# Nanobody substitutions against an EthD domain-containing protein

The target is an EthD domain-containing protein from Gammaproteobacteria.

Target sequence: MMKLICIVKRLPELSYEEFLDHWCYQHADLIKKYADVLGINRYVQSQSIESREIQSQMTSLRNMTDFDFDGIAELWYPSLEIHLNSRNTLEGAQALEEIIADEKRFIDLSRSRMWYSCEYTVL

Starting nanobody, numbered sequentially: DVQLQASGGGSVQAGGSLRLSCVASQNVFSINVTGWYRQVPGSQRERVALIGNDGTEYAGSVEGRFTISRDNAKNSIYLQMNNLKPEDSAVYYCRAFGLADYWGQGTQVTVSS

Co-folded model of the target and the binder:
Amino acid sequence: MMKLICIVKRLPELSYEEFLDHWCYQHADLIKKYADVLGINRYVQSQSIESREIQSQMTSLRNMTDFDFDGIAELWYPSLEIHLNSRNTLEGAQALEEIIADEKRFIDLSRSRMWYSCEYTVL
Amino acid sequence: DVQLQASGGGSVQAGGSLRLSCVASQNVFSINVTGWYRQVPGSQRERVALIGNDGTEYAGSVEGRFTISRDNAKNSIYLQMNNLKPEDSAVYYCRAFGLADYWGQGTQVTVSS
């Protein structure tokens, strides 16, 4: 089992509400449409909770540097091989092209990050 | 950086043939969908032919006349163009997309009647 983690920063011209509206509806529908083609087993969107004061105290306790982002997307795949192969099929590459075109409508990709990970359940 | 270099364009009479080549500076064609697009000045690029692990796809206007192939050992893809028509005149671009997205600089094809 492999997971793709995405830290997402919205386009600077969008409000947080506009970003969430696009992300939770238009973009989510597109992911659902192509989930089988792209080999996505599970897709989760984690939104930031509006709690600046609590957040500031939590990070200050640990001397953390500020990191500004708007949410996290997580995508599960059965394997890295299945993920990579979906990018090398006509159907999968065209689906991904459509998804990336939609990302550019609401995500500042230069200020966003992605990486591959694996999970170890501790509790 | 990955560079895609397209070549093999030129002038040909209607009914003739050309073979386009696209060479990559790195191994990209074995791990991405690859293909050819074309553009006439003032129009959008249109898809001509694609090849991936699950097969090939052609625009209806070229099906039966054009054949895409790839040679992963040479980091190359090809477009065999037969029975060329004046409406096939365009700049032809190779592309690799999927895991990445790379474009070649294009090669001019001119078909005279």

All structures and binding outcomes here are computer predictions, not measurements.

## The CDR2 and CDR3 contacts

Round 1 makes G52K+F97I in the binder. G52, in CDR2, grazes target N88 and L90, while F97, in CDR3, rests against target A93. Here's the deal with this variant: it is predicted to bind far worse than the start. It has no reliable pose. Lysine may crowd the space beside the target, or isoleucine may be a poor stand-in for the ring, but the pair cannot be separated.

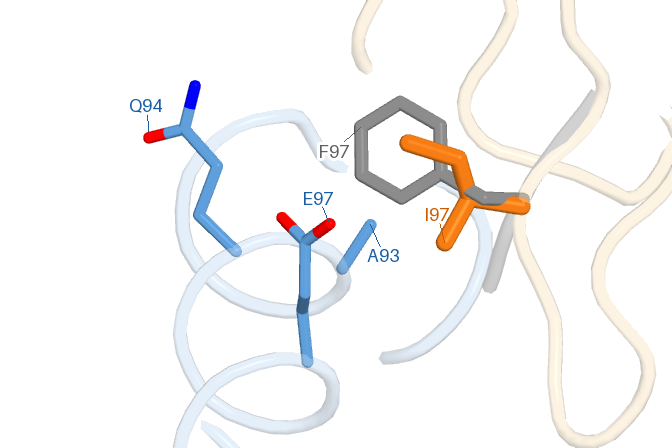
F97I is laid onto the starting pose near target A93, Q94 and E97, with the old side chain gray, the new one orange and target residues blue. The close-ups each come from a single predicted structure, whose polar contacts are dashed; some don't hold up in repeat predictions, and the text doesn't count them.

Round 2 tries G52N+R95K, changing the same glycine and the CDR3 arginine that forms a salt bridge with target E97. The pair weakens predicted binding, and again no dependable pose emerges. Lysine keeps the charge but has less reach and fewer hydrogen-bonding options than arginine. Alternatively, position 52 may have little room for a side chain.

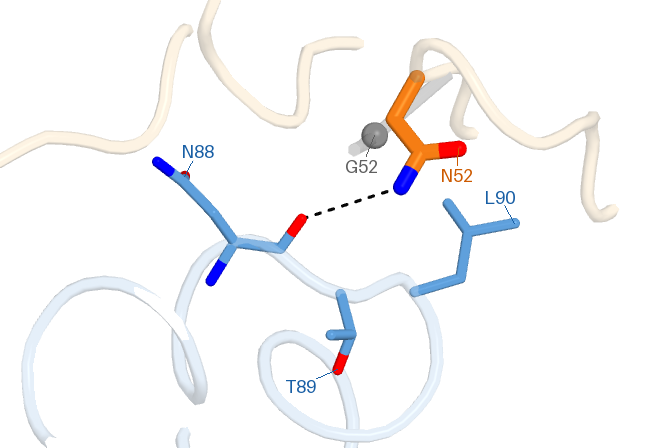
G52N is shown with target N88, T89 and L90.

Round 3 makes T34S+E57S. Binder T34, in CDR1, has no lasting contact with the target, while E57, in CDR2, hydrogen-bonds to target Q94. The computed outcome is essentially no change. S34 stays out of contact and S57 only brushes target L90, so the bond to Q94 appears dispensable. The start remains the running best.

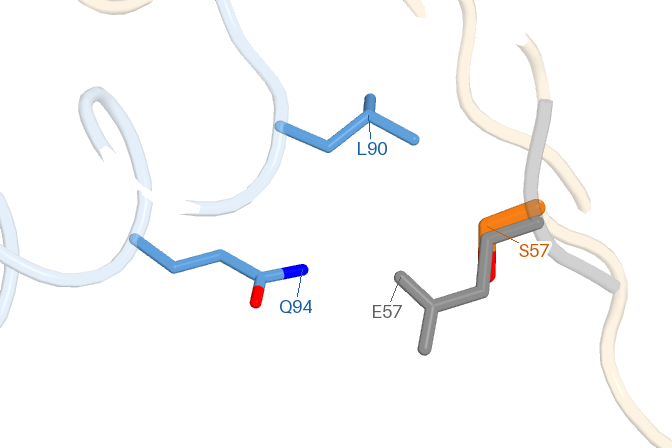
E57S is shown with target L90 and Q94.

Round 4 tests G55P+L99M. Binder G55, in CDR2, skims target L90, and L99, in CDR3, lies against target L84 and R87. The verdict is greatly reduced predicted binding, with no trustworthy pose. Proline restricts the backbone and could distort the CDR2 turn, though methionine may share the blame.

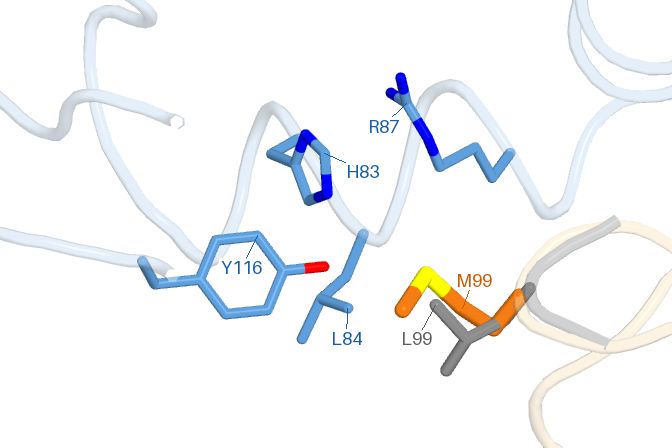
L99M is shown with target H83, L84, R87 and Y116.

Round 5 makes F97Y, adding a hydroxyl to the binder ring that sits on target A93. This variant is expected to bind about as well as the running best and is not kept. Tyrosine retains A93 and also reaches target E97. Binder V33 gains a backbone hydrogen bond to target N88, while binder E57 loses its bond to target Q94. Either ring seems able to cover the small alanine.

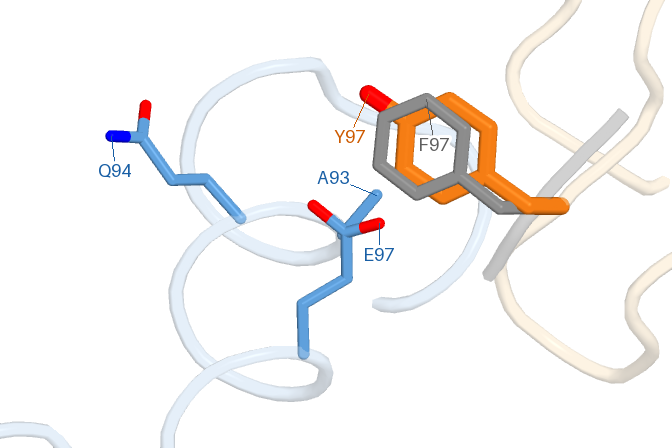
F97Y is shown with target A93, Q94 and E97.

Round 6 makes R95G, removing the binder side chain that pairs with target E97. This weakens binding in the model. G95 makes no persistent contact, binder L99 slips off target L84, and the hydrogen bonds of V33 and E57 shift as in round 5. Since this substitution stands alone, it suggests that the salt bridge matters, perhaps also by holding CDR3 in place.

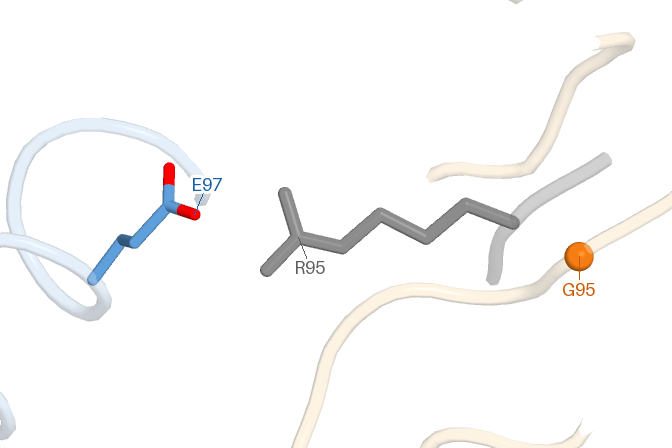
R95G is shown with target E97.

## Around target R87, N88 and L90

Round 7 makes N32S in CDR1, where the asparagine lightly touches target R87 and N88. The predicted outcome is an improvement, and this variant becomes the running best. S32 forms a backbone hydrogen bond to target N88, and binder F97 gains contact with target L96, although the bond from binder E57 to target Q94 disappears. Because the new bond uses the backbone, the gain may reflect how the loop settles more than serine's own chemistry.

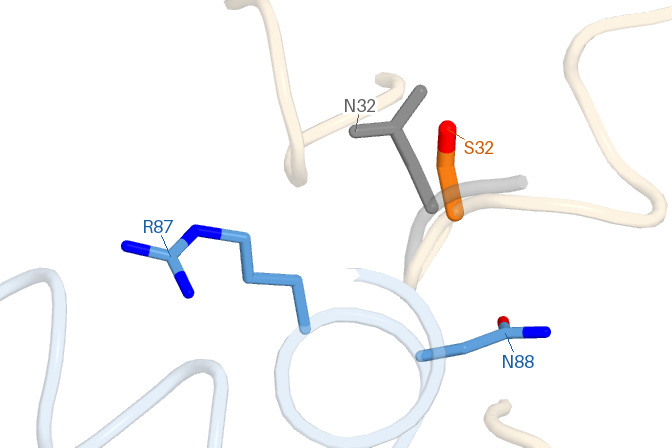
N32S is shown with target R87 and N88.

Round 8 tries S32N+T34A, reversing the serine that bonds to target N88 and trimming binder T34, which lies clear of the target. The verdict is roughly unchanged predicted binding, so the running best stands. N32 loses the bond and A34 makes no contact. Binder F97 leaves target L96, L99 meets target R87, and binder D101 comes near the like-charged target E97. These shifts may offset one another.

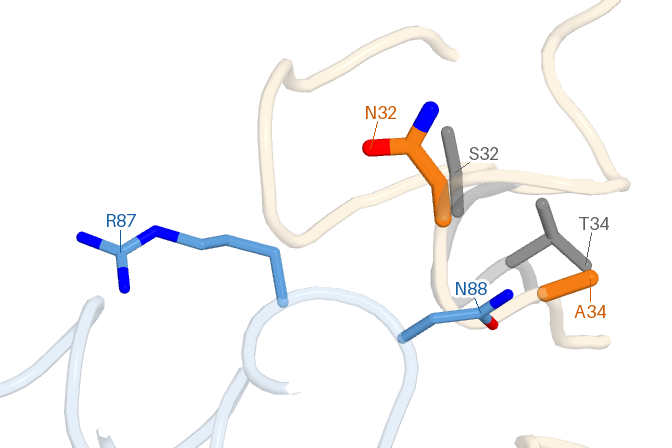
S32N+T34A is shown with target R87 and N88.

Round 9 makes L99I, changing a binder leucine that in the running best leans on target L84. The variant is modelled to bind about the same and is set aside. Isoleucine keeps the L84 contact, suggesting that a similarly sized hydrophobic side chain can do the job.

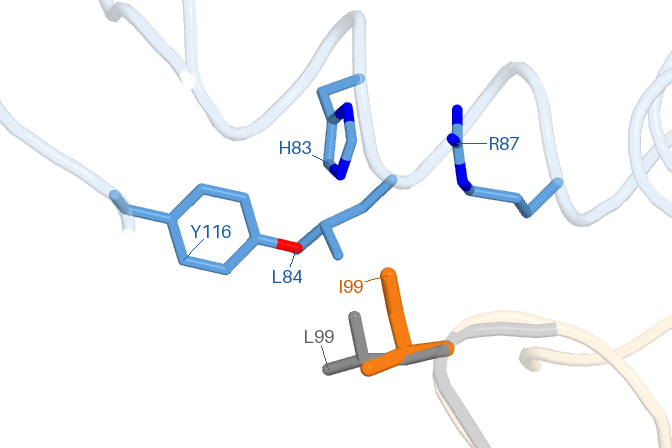
L99I is shown with target H83, L84, R87 and Y116.

Round 10 combines I31K+L50S. Binder I31, in CDR1, grazes target N88, and L50, in CDR2, presses against target L90. The pair strengthens predicted binding and is carried into the running best. K31 still only grazes N88 and S50 just brushes L90, while binder E57 now settles against that leucine. Shrinking position 50 may let its neighbours rearrange, and lysine may suit an exposed site, but neither substitution can be credited alone.

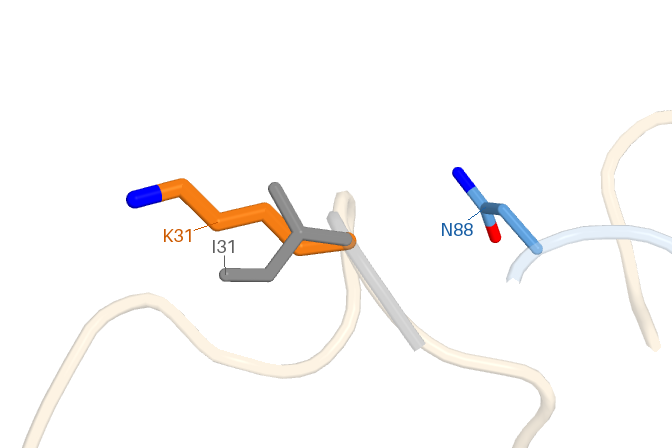
I31K is shown with target N88.

Round 11 makes V33R+G55N. Binder V33, in CDR1, nestles against target N88, T89, L90 and A93, while G55 skims L90. The computed outcome is a large loss, with no reliable pose. A long, charged arginine probably fits badly where a compact valine sat, although replacing the glycine could also disturb CDR2.

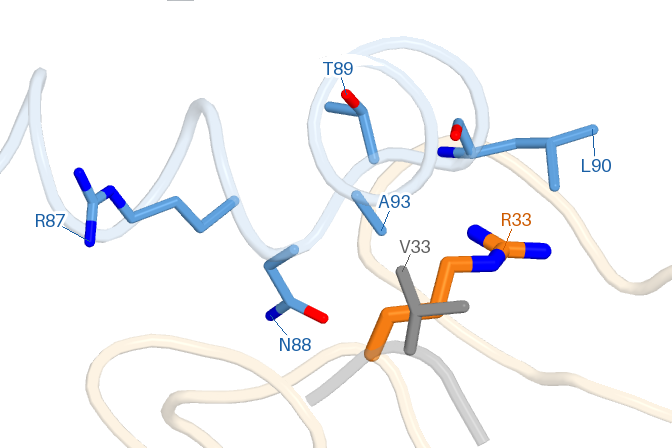
V33R is shown with target R87, N88, T89, L90 and A93.

Round 12 tests N53S+G98D. Binder N53, in CDR2, lies against target N88 and shares a backbone-to-backbone hydrogen bond with it. G98, in CDR3, lightly touches target R87 and L96. The verdict is reduced predicted binding. Yet S53 keeps both interactions and adds a bond to the N88 backbone, and D98 gains a backbone hydrogen bond to R87. The contacts do not explain the loss, though a charge near the hydrophobic L96 could be costly.

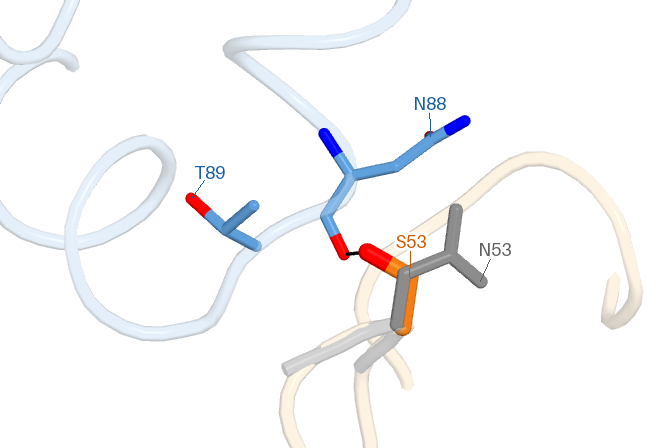
N53S is shown with target N88 and T89.

Round 13 makes L99K, replacing the binder leucine that now contacts both target L84 and R87. This variant is predicted to bind far worse. K99 holds no stable contact, binder S30 loses its backbone hydrogen bond to target N88, and binder E57 leaves target L90. A positive charge likely suits neither the greasy L84 nor the positive R87, which fits with isoleucine being tolerated here.

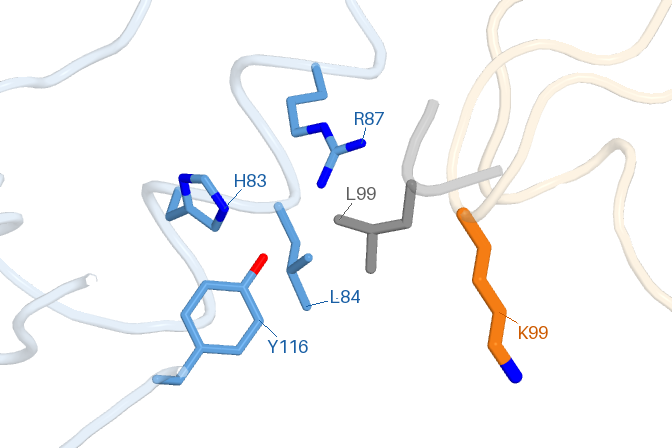
L99K is shown with target H83, L84, R87 and Y116.

Round 14 tries K31T+S32N in CDR1, where K31 grazes target N88 and S32 bonds to it through the backbone. The pair leaves predicted binding about as it is and is not kept. Both new residues only brush target R87 and N88. As in round 8, the bond at position 32 goes without a clear penalty, so it seems not to be essential.

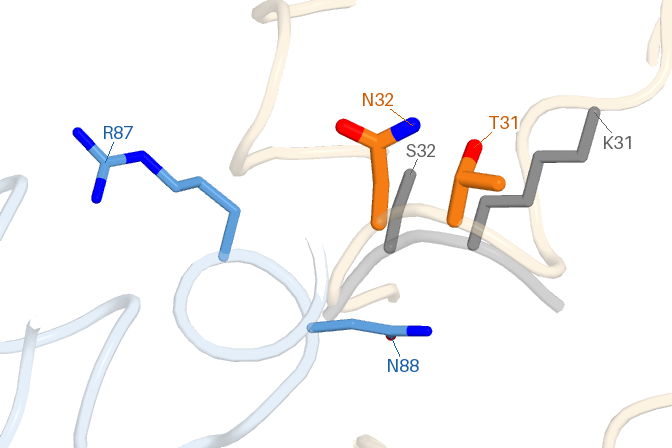
K31T+S32N is shown with target R87 and N88.

Round 15 makes V33P+I51H. Binder V33 spans target N88, T89, L90 and A93, while I51, in CDR2, skims L90. The modelled outcome is a loss. P33 contacts target R87, N88 and T89 but gives up L90 and A93, and H51 remains marginal. Binder S50 moves against L90, while F97 loses target L96 and E97. Proline may shift the binder off this hydrophobic patch, or histidine may unsettle CDR2.

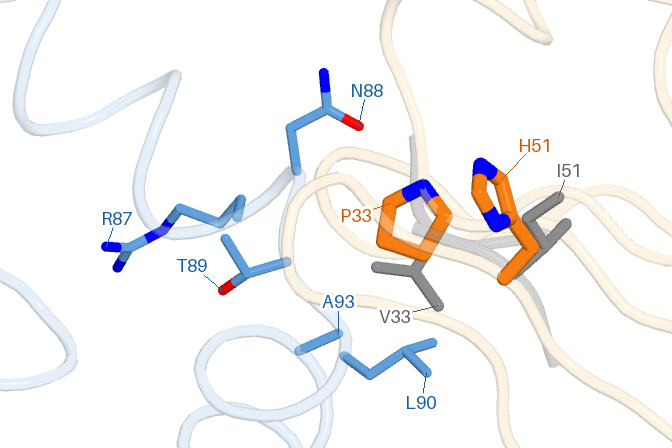
V33P+I51H is shown with target R87, N88, T89, L90 and A93.

Round 16 combines S32N+E57Y. Binder S32 has its backbone bond to target N88, and E57 rests against target L90. The verdict is improved predicted binding, and both substitutions enter the running best. This time N32 keeps the bond, showing that it does not require serine, while Y57 only grazes L90. Removing a charge beside that leucine may help, but the contacts offer no clear explanation and tyrosine is never tested alone.

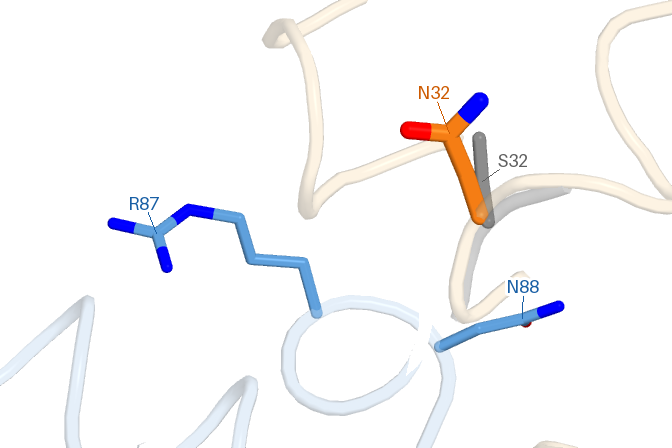
S32N is shown with target R87 and N88.

## CDR3 along the target helices

Round 17 makes L99I in the new running best, where the binder leucine lies against target L84 and R87. The variant is expected to bind about the same, and leucine stays. I99 keeps L84 but loses R87, suggesting that the hydrophobic contact with L84 is the more important one.

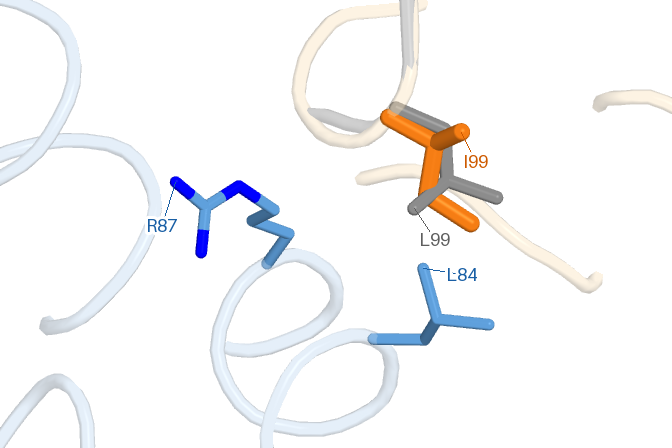
L99I is shown with target L84 and R87.

Round 18 tests F97W+G98Y. Binder F97 covers target A93, L96 and E97, while G98 brushes target R87 and L96. The pair sharply weakens predicted binding and yields no dependable pose. Two enlarged neighbouring side chains may overfill the space against the helix, though either could be responsible.

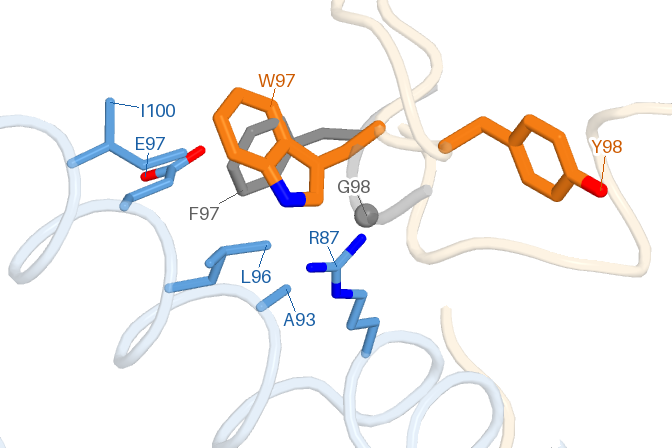
F97W+G98Y is shown with target R87, A93, L96, E97 and I100.

## The interface as a whole

The best design overall comes from round 16. It carries I31K+L50S+E57Y, with position 32 back to asparagine. It is predicted to bind far better than the start, and its interface is modelled with confidence.

Final sequence: DVQLQASGGGSVQAGGSLRLSCVASQNVFSKNVTGWYRQVPGSQRERVASIGNDGTYYAGSVEGRFTISRDNAKNSIYLQMNNLKPEDSAVYYCRAFGLADYWGQGTQVTVSS

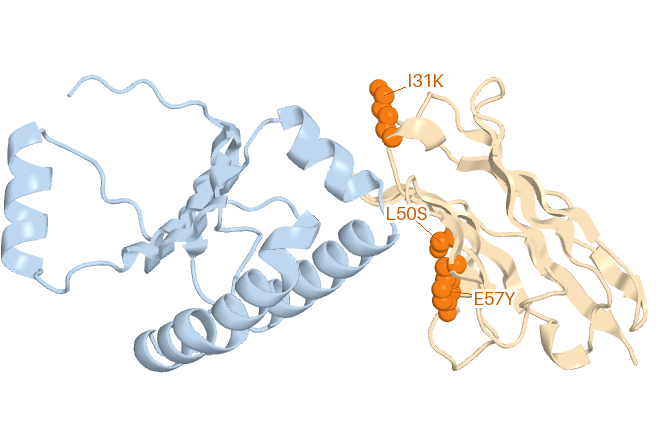
The final complex shows the target in pale blue and the binder in pale orange, with side chains that differ from the start as orange spheres.

The predictions favor a binder that grips target N88 through backbone hydrogen bonds from positions 30, 32 and 53, with compact, hydrophobic V33 against the target's N88, T89, L90 and A93. Binder D54 lies against target T89 and L90 and bonds to the backbone of L90 and E91, despite sharing E91's charge, though it is never varied. In CDR3, the predictions favor arginine at 95 for target E97, phenylalanine or tyrosine at 97 over target A93, and leucine or isoleucine at 99 against target L84. Around these anchors, the best design has lysine at 31, a small serine at 50 and tyrosine at 57, each introduced as part of a pair.

The clearest things to avoid are stripping the side chain from binder R95 and putting a positive charge at 99. Replacing V33 or the glycines at 52, 55 and 98 also looks risky, since every such variant is predicted to bind worse, although each carries a second substitution.